The target was an alpha/beta hydrolase from Bacteroidota.

Target sequence, possibly a single domain: EQMIALAKMPFDFGDANISKITAPVLIISGDNDGLDKIELIKTYQLLGGAVAADLGAMPKSQLAIVPAQGHVTLMMQTATILNYLDSFLK

Starting nanobody, numbered sequentially: DVQLVESGGGLVQPGGSLRLSCAASGDTFGIYLMGWYRQAPGKQRELVATITDGGSTRYADSVKGRFTISRDNAKNTVYLQMNSLRPEDTAVYYCNAAILIFSYILVAYWGQGTLVTVSS

Here is the predicted structure of the unmutated complex.
Amino acid sequence: EQMIALAKMPFDFGDANISKITAPVLIISGDNDGLDKIELIKTYQLLGGAVAADLGAMPKSQLAIVPAQGHVTLMMQTATILNYLDSFLK
Amino acid sequence: DVQLVESGGGLVQPGGSLRLSCAASGDTFGIYLMGWYRQAPGKQRELVATITDGGSTRYADSVKGRFTISRDNAKNTVYLQMNSLRPEDTAVYYCNAAILIFSYILVAYWGQGTLVTVSS
Repeated sequence: EQMIALAKMPFDFGDANISKITAPVLIISGDNDGLDKIELIKTYQLLGGAVAADLGAMPKSQLAIVPAQGHVTLMMQTATILNYLDSFLK
Repeated sequence: DVQLVESGGGLVQPGGSLRLSCAASGDTFGIYLMGWYRQAPGKQRELVATITDGGSTRYADSVKGRFTISRDNAKNTVYLQMNSLRPEDTAVYYCNAAILIFSYILVAYWGQGTLVTVSS
């Protein structure tokens, strides 16, 4: 099941298309927001994440799963989103 | 994909002013935040100013009171008015757009940069 679909594209993202994304992405999800977390982690892996960075370079894409948040309540956490975004854009 | 085109850089004397512009084109649906970053020789890229789609602004302490970010959402264009320029403001200034996809994925796009030199 794909967690990513671009509204402007006629096709869903597939694993091969996700692996071609070279721009960094920041994924922010509430832990109880209804998204499949296994597929979320797979998407993050395809973006180069979920590696042991202490042994190498830190991946440019980032993942935050925010505790105790649904989708709506996460969107109300503006300061949290901006803090992650500020770190991501450095 | 989004393309960002910066303009307005140049050479200016200390105390002078410049206005940078950055126009976003392409798939601009979902732009959440636009902003300006800068990188001086031998230094890491640093935040200058950001503005959200709702108009909320944030500034680095080093530019507060001297720089103003503004946004024209209809044109997907962000501006940086730079006043009271100092030699330490010399840097390549990069425009950035963060696009929110499906409410949980942010993708960052960067322009190629515009050089600002503040020198006598």

All structures and effects on binding described here were computed rather than measured.

## Mutant 1: R58E

Consider first R58E, which was predicted to hurt binding relative to the starting design, the initial baseline. In the binder's CDR2, R58 had formed a salt bridge with target D86, and the mutant had no reliable pose. Glutamate probably replaced that attraction with repulsion between like charges.

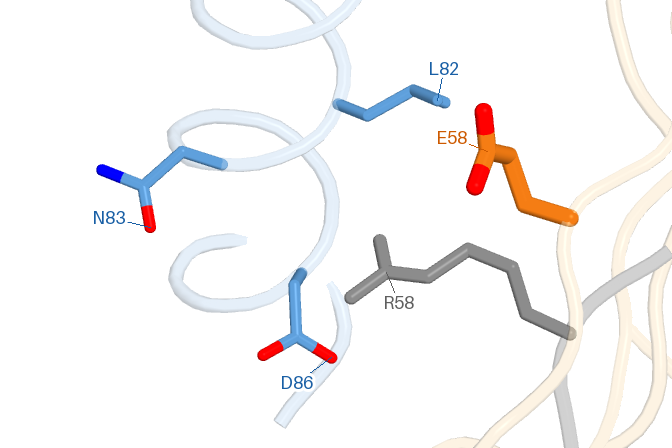
R58E near target L82, N83 and D86, with the old side chain gray, the new one orange and target residues blue. Each close-up shows one of several predicted models, with close polar atoms joined by dashes; the text goes by what most predictions agree on, which may be fewer bonds.

## Mutant 2: I105L

When I105L was made, predicted recognition of the target continued essentially unaltered. This CDR3 isoleucine had only grazed target strand residues V25, L26 and I27, whereas leucine packed against V25 and I27. The site apparently accepted either hydrophobic isomer, and the baseline kept isoleucine.

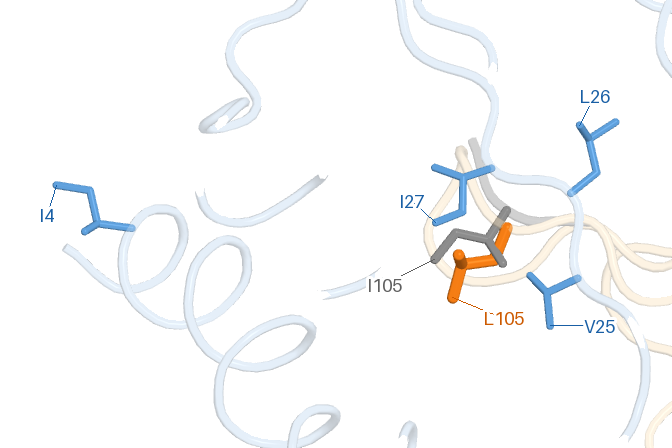
I105L beside target V25, L26 and I27.

## Mutant 3: L33F/F102I

With L33F/F102I, the binder was expected to bind less tightly. In CDR1, L33 had rested on target L85, while F102 in CDR3 had lain against target A5 and L6. The mutant could not be placed with confidence, and either the added bulk at 33 or the lost ring at 102 might have been responsible.

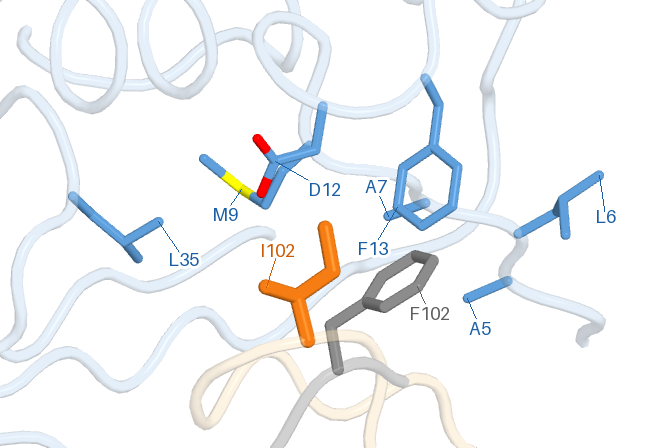
F102I near target A5, L6 and F13.

## Mutant 4: V107N

The replacement V107N hurt predicted binding. Valine in CDR3 had packed against target V25, and no dependable pose emerged with asparagine. A polar amide is probably a poor partner for this nonpolar strand residue.

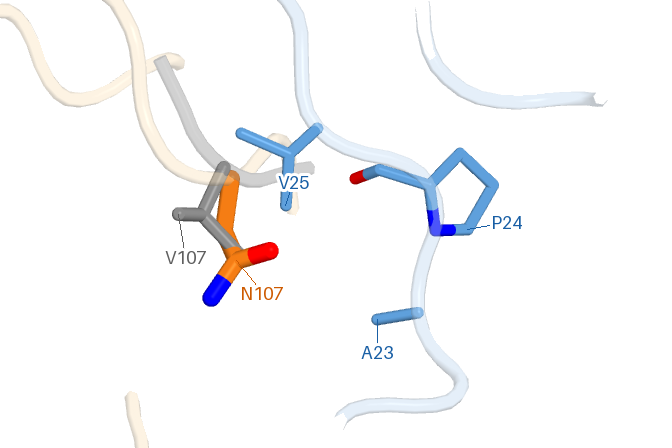
V107N beside target A23, P24 and V25.

## Mutant 5: L106Q

Once L106Q was made, predicted recognition deteriorated. The binder's L106 had engaged target L26 through both a backbone hydrogen bond and side-chain packing, and the mutant's position was uncertain. Glutamine can make the same backbone bond, so the loss more likely came from its polar side chain.

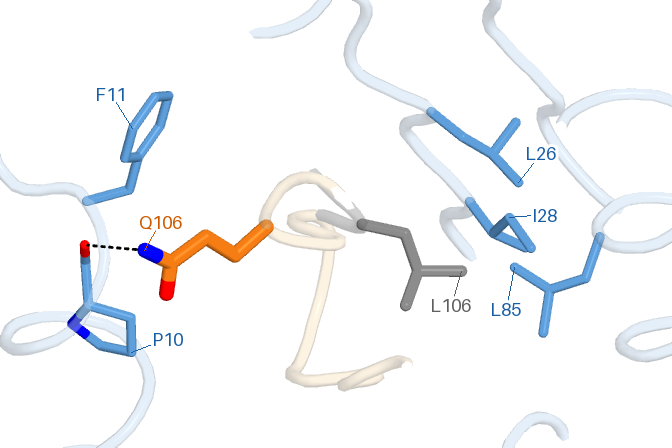
L106Q near target L26, I28 and L85.

## Mutant 6: Y32F/R58I

With Y32F/R58I, weaker binding was expected. In CDR1, Y32 had packed against target helix residues I81 and L85, while R58 had paired with target D86. The mutant lacked both the tyrosine hydroxyl and the positive charge, and it gave no convincing pose. The two effects could not be separated.

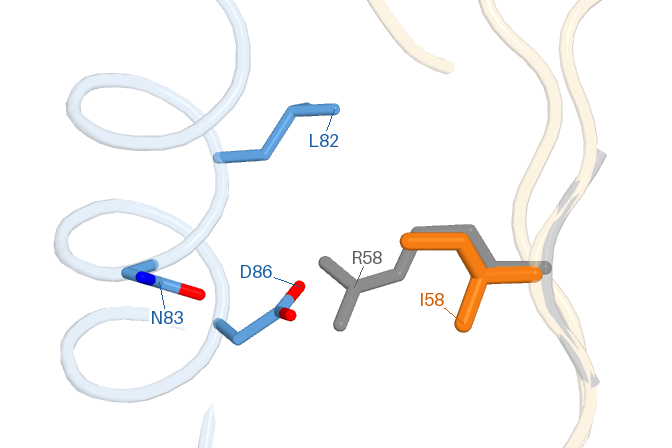
R58I, laid onto the baseline pose, near target L82, N83 and D86.

## Mutant 7: R58S/N96I

The pair R58S/N96I left predicted binding about the same. Serine gave up the salt bridge and only brushed target L82, while I96 in CDR3 lay against target L89, as asparagine had. The pose shifted, bringing binder L47 against target D86 and taking binder Y32 off target L85. The salt bridge therefore seemed dispensable in this combination, although the baseline was retained.

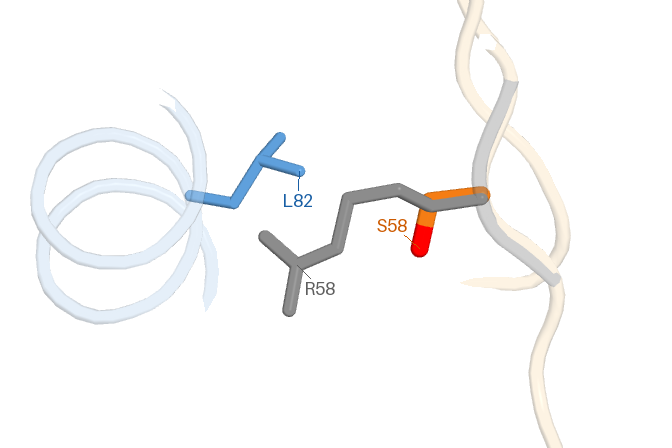
R58S near target L82, with the old binder laid onto the new pose.

## Mutant 8: Y32R/R58H

When Y32R/R58H was introduced, computed recognition declined. Arginine put a charge where tyrosine had met target I81 and L85, and histidine, shorter and mostly neutral, was an unlikely substitute in the salt bridge to target D86. Either could explain why no trustworthy pose was found.

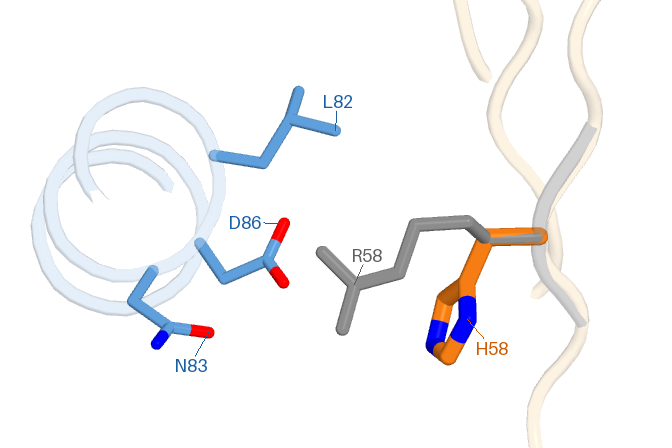
R58H, laid onto the baseline pose, near target L82, N83 and D86.

## Mutant 9: A98L/F102P/Y104G

With A98L/F102P/Y104G, the binder was expected to hold less tightly. In CDR3, A98 had skimmed target L85, F102 had covered target A5 and L6, and Y104 had packed against target L35 while making a backbone hydrogen bond to target I28. The mutant had no settled pose. Removing two rings and altering backbone flexibility may have disrupted the loop, although the larger residue at 98 could also have contributed.

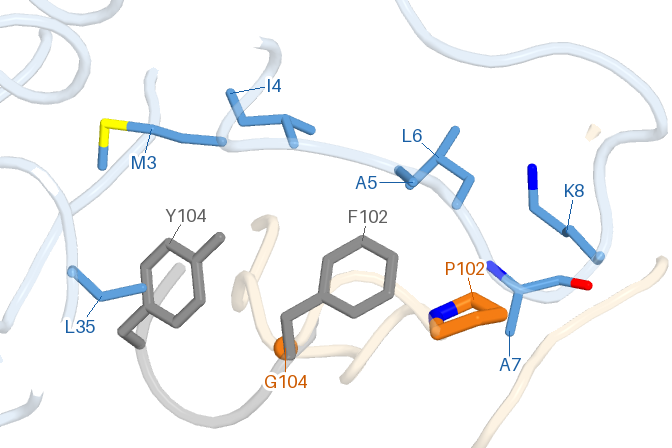
Y104G and F102P, laid onto the baseline pose, near target A5, L6 and L35.

## Mutant 10: Y104T/L106N

Next came Y104T/L106N, which was predicted to harm binding. Both binder positions had made backbone hydrogen bonds to the target strand, with their side chains against target L35 and L26, respectively. Smaller, polar residues probably covered these leucines poorly, and the complex could not be modelled confidently.

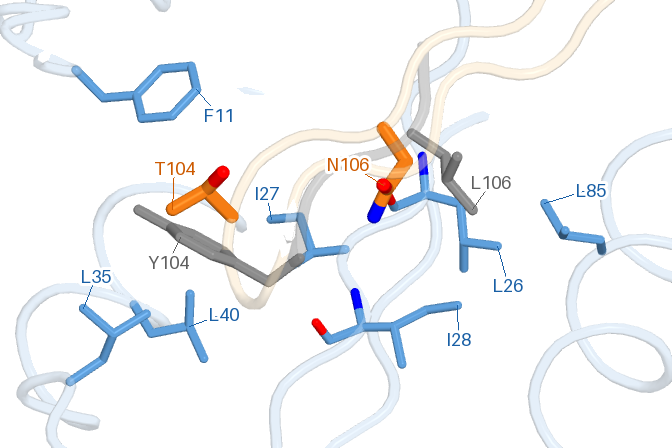
Y104T and L106N near target L26, I28 and L35.

## Mutant 11: N96M/Y104F

When N96M/Y104F was made, predicted recognition improved, and this mutant became the baseline. M96 kept the contact with target L89. F104 preserved the backbone bond to target I28 and the packing on L35, and also reached target F11, I27 and L40, while binder Y32 lost target L85. Both replacements put less polar side chains against hydrophobic partners, so either may have helped.

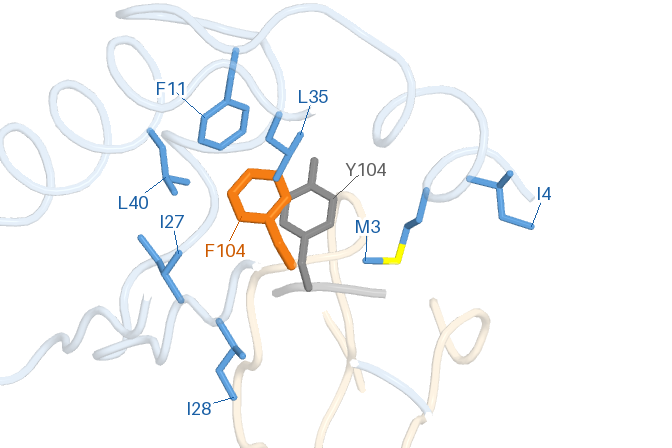
Y104F among target F11, I27, L35 and L40.

## Mutant 12: T52S/S103M/F104L

With T52S/S103M/F104L, the binder was expected to bind much more tightly, and all three replacements entered the baseline. In CDR2, T52 had grazed target T78, whereas serine made no lasting contact. S103 had barely reached target H71, but the longer methionine packed against target D33, L35 and H71. L104 kept the backbone bond and exchanged the phenylalanine's partners for target I28, L74, M75 and I81.

The pose shifted as well. Binder A108 gained a backbone bond to target P24, V107 met target A23, and I105 moved from target V25 to I27, while Y32 and L33 lost target I81 and L85, respectively. Better hydrophobic packing by CDR3 plausibly outweighed these CDR1 losses.

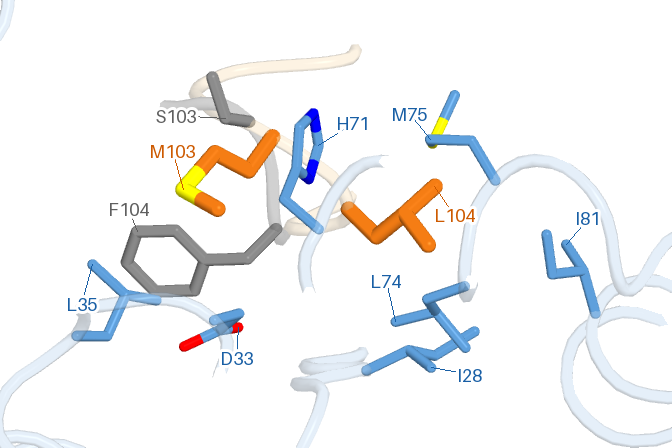
F104L and S103M among target I28, L35, H71, L74 and M75.

## Mutant 13: M103I/L106Q/Y109F

The combination M103I/L106Q/Y109F was predicted to hurt binding severely. It altered the binder residues lying against target D33, L35 and H71 (M103), L26 (L106) and A23 (Y109), and left no credible pose. L106Q had already been unfavorable alone, making it a likely contributor, but the other replacements could not be cleared.

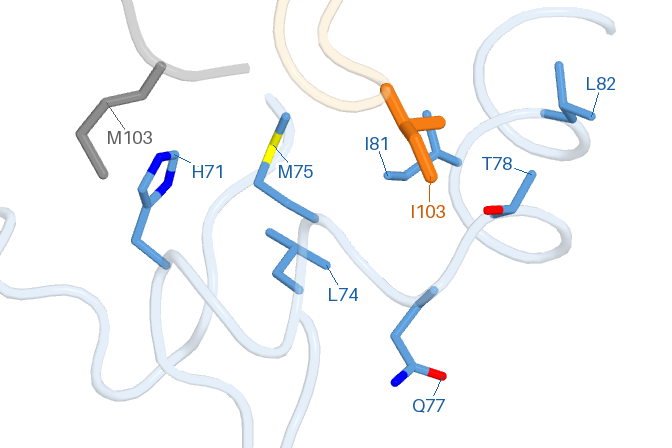
M103I, laid onto the baseline pose, near target H71, L74 and M75.

## Mutant 14: L104F

When the reversion L104F was made, predicted recognition deteriorated sharply. The backbone bond survived, but the ring lay against target F13, I27, L35 and L40 instead of I28, L74, M75 and I81. In the shifted pose, binder M103 lost target L35, and new contacts by binder Y32 and R58 did not compensate. This single replacement showed that leucine mattered in this baseline, probably because it fitted a site that the ring did not.

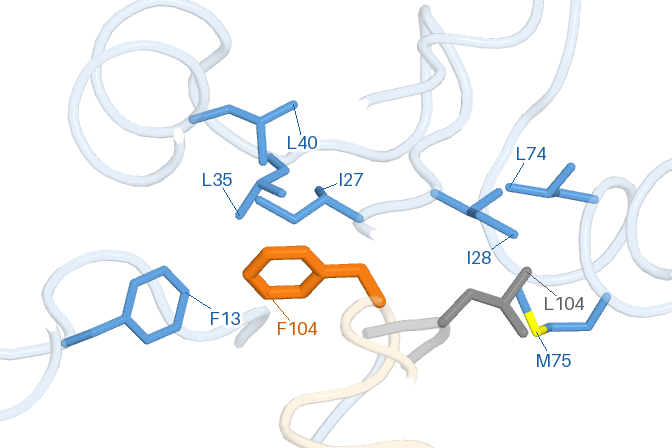
L104F among target F13, I27, L35, L74 and M75.

## Mutant 15: L100I/L104F/A108I

With L100I/L104F/A108I, far weaker binding was expected. Binder L100 had no steady partner, while A108 had bonded to the backbone of target P24 and packed against F88. No reliable pose remained. Losing L104 could have sufficed for the decline, so little could be inferred about either isoleucine.

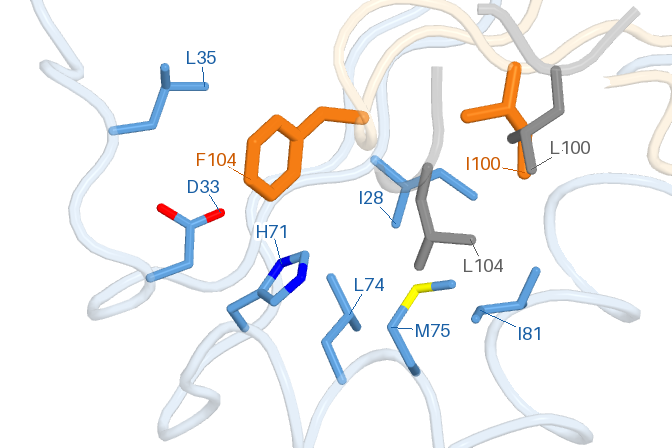
L104F and L100I, with target I28, L74, M75 and I81.

## Mutant 16: Y109E

The single replacement Y109E did great harm to predicted binding. This CDR3 tyrosine had rested on target A23, and the mutant's placement was uncertain. A carboxylate suits a nonpolar neighbor poorly, but that small contact did not fully explain so large an effect.

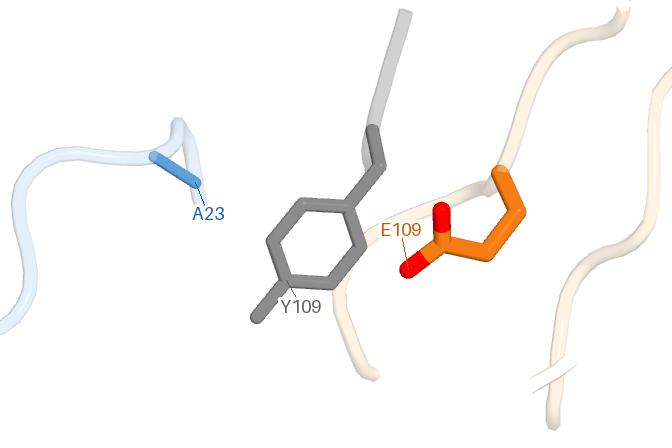
Y109E beside target A23.

## Mutant 17: F29P/L104V/V107A

Once F29P/L104V/V107A was introduced, computed recognition fell steeply. Binder position 29 made no steady contact before or after. V104 kept the backbone bond but packed against target F11 and L35, while A107 only brushed target V25 where valine had met A23. As the pose shifted, binder M103 lost target L35 and W110 lost target L89. Valine may have been too short for the leucine's site, although its effect was not isolated.

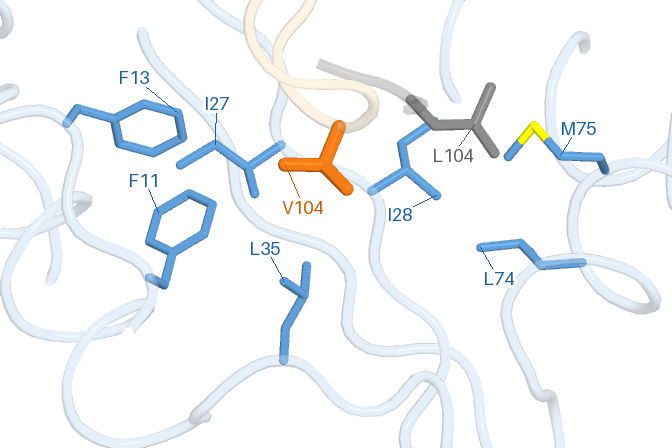
L104V near target F11, L35, L74 and M75.

## Mutant 18: L100T

With L100T, the binder was expected to bind more tightly, and the replacement was kept. Neither residue at this CDR3 position touched the target steadily. Elsewhere, framework R45 gained a hydrogen bond to the backbone of target L89, and binder Y32 and R58 met target I81 and L82, respectively. Binder V107 lost target A23, and A108 lost target P24 and F88. The benefit was presumably indirect, and the contacts did not establish its cause.

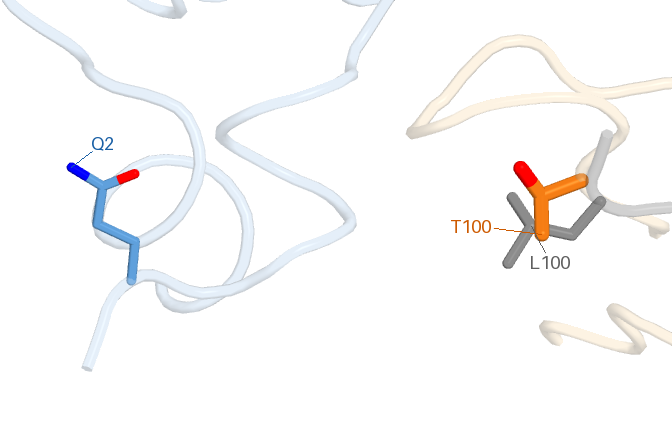
L100T, shown with target Q2.

## The resulting design

The best design carried T52S/N96M/L100T/S103M/Y104L relative to the start. It was predicted to bind far better, although its modelled interface was only moderately confident.

Final sequence: DVQLVESGGGLVQPGGSLRLSCAASGDTFGIYLMGWYRQAPGKQRELVATISDGGSTRYADSVKGRFTISRDNAKNTVYLQMNSLRPEDTAVYYCMAAITIFMLILVAYWGQGTLVTVSS

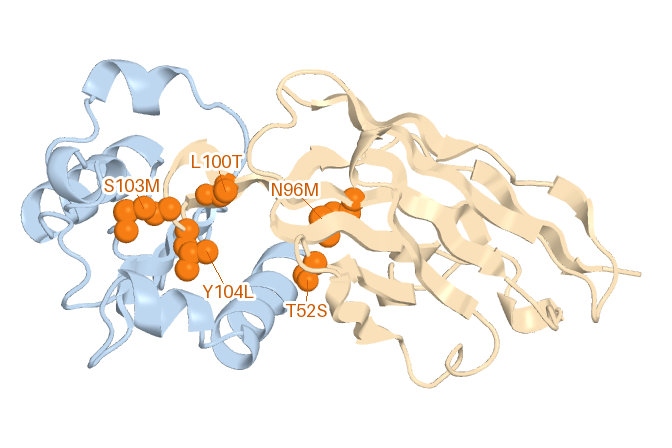
The final complex, with the target pale blue, the binder pale orange and side chains that differ from the start as orange spheres.

## What the predictions favored

The predictions favored a hydrophobic CDR3 lying along the target strand, with backbone hydrogen bonds from binder 104 and 106 to target I28 and L26. The clearest preference was for leucine at 104, against target I28, L74, M75 and I81. Around it, the best design placed M103 against target D33, L35 and H71, F102 against target F13 and L35, and a branched hydrophobic residue at 105 against target F13 and I27.

On the target's last helix, binder Y32, L33 and A98 covered I81, L82 and L85, while binder Y37, M96 and W110 surrounded L89. Binder R58 supplied a positive partner for target D86, useful but apparently not essential, and threonine was favored over leucine at the noncontacting position 100.

The replacements to avoid were glutamate at binder 58 or 109, polar amides at 106 or 107, and, with the rest of the improved loop in place, phenylalanine at 104.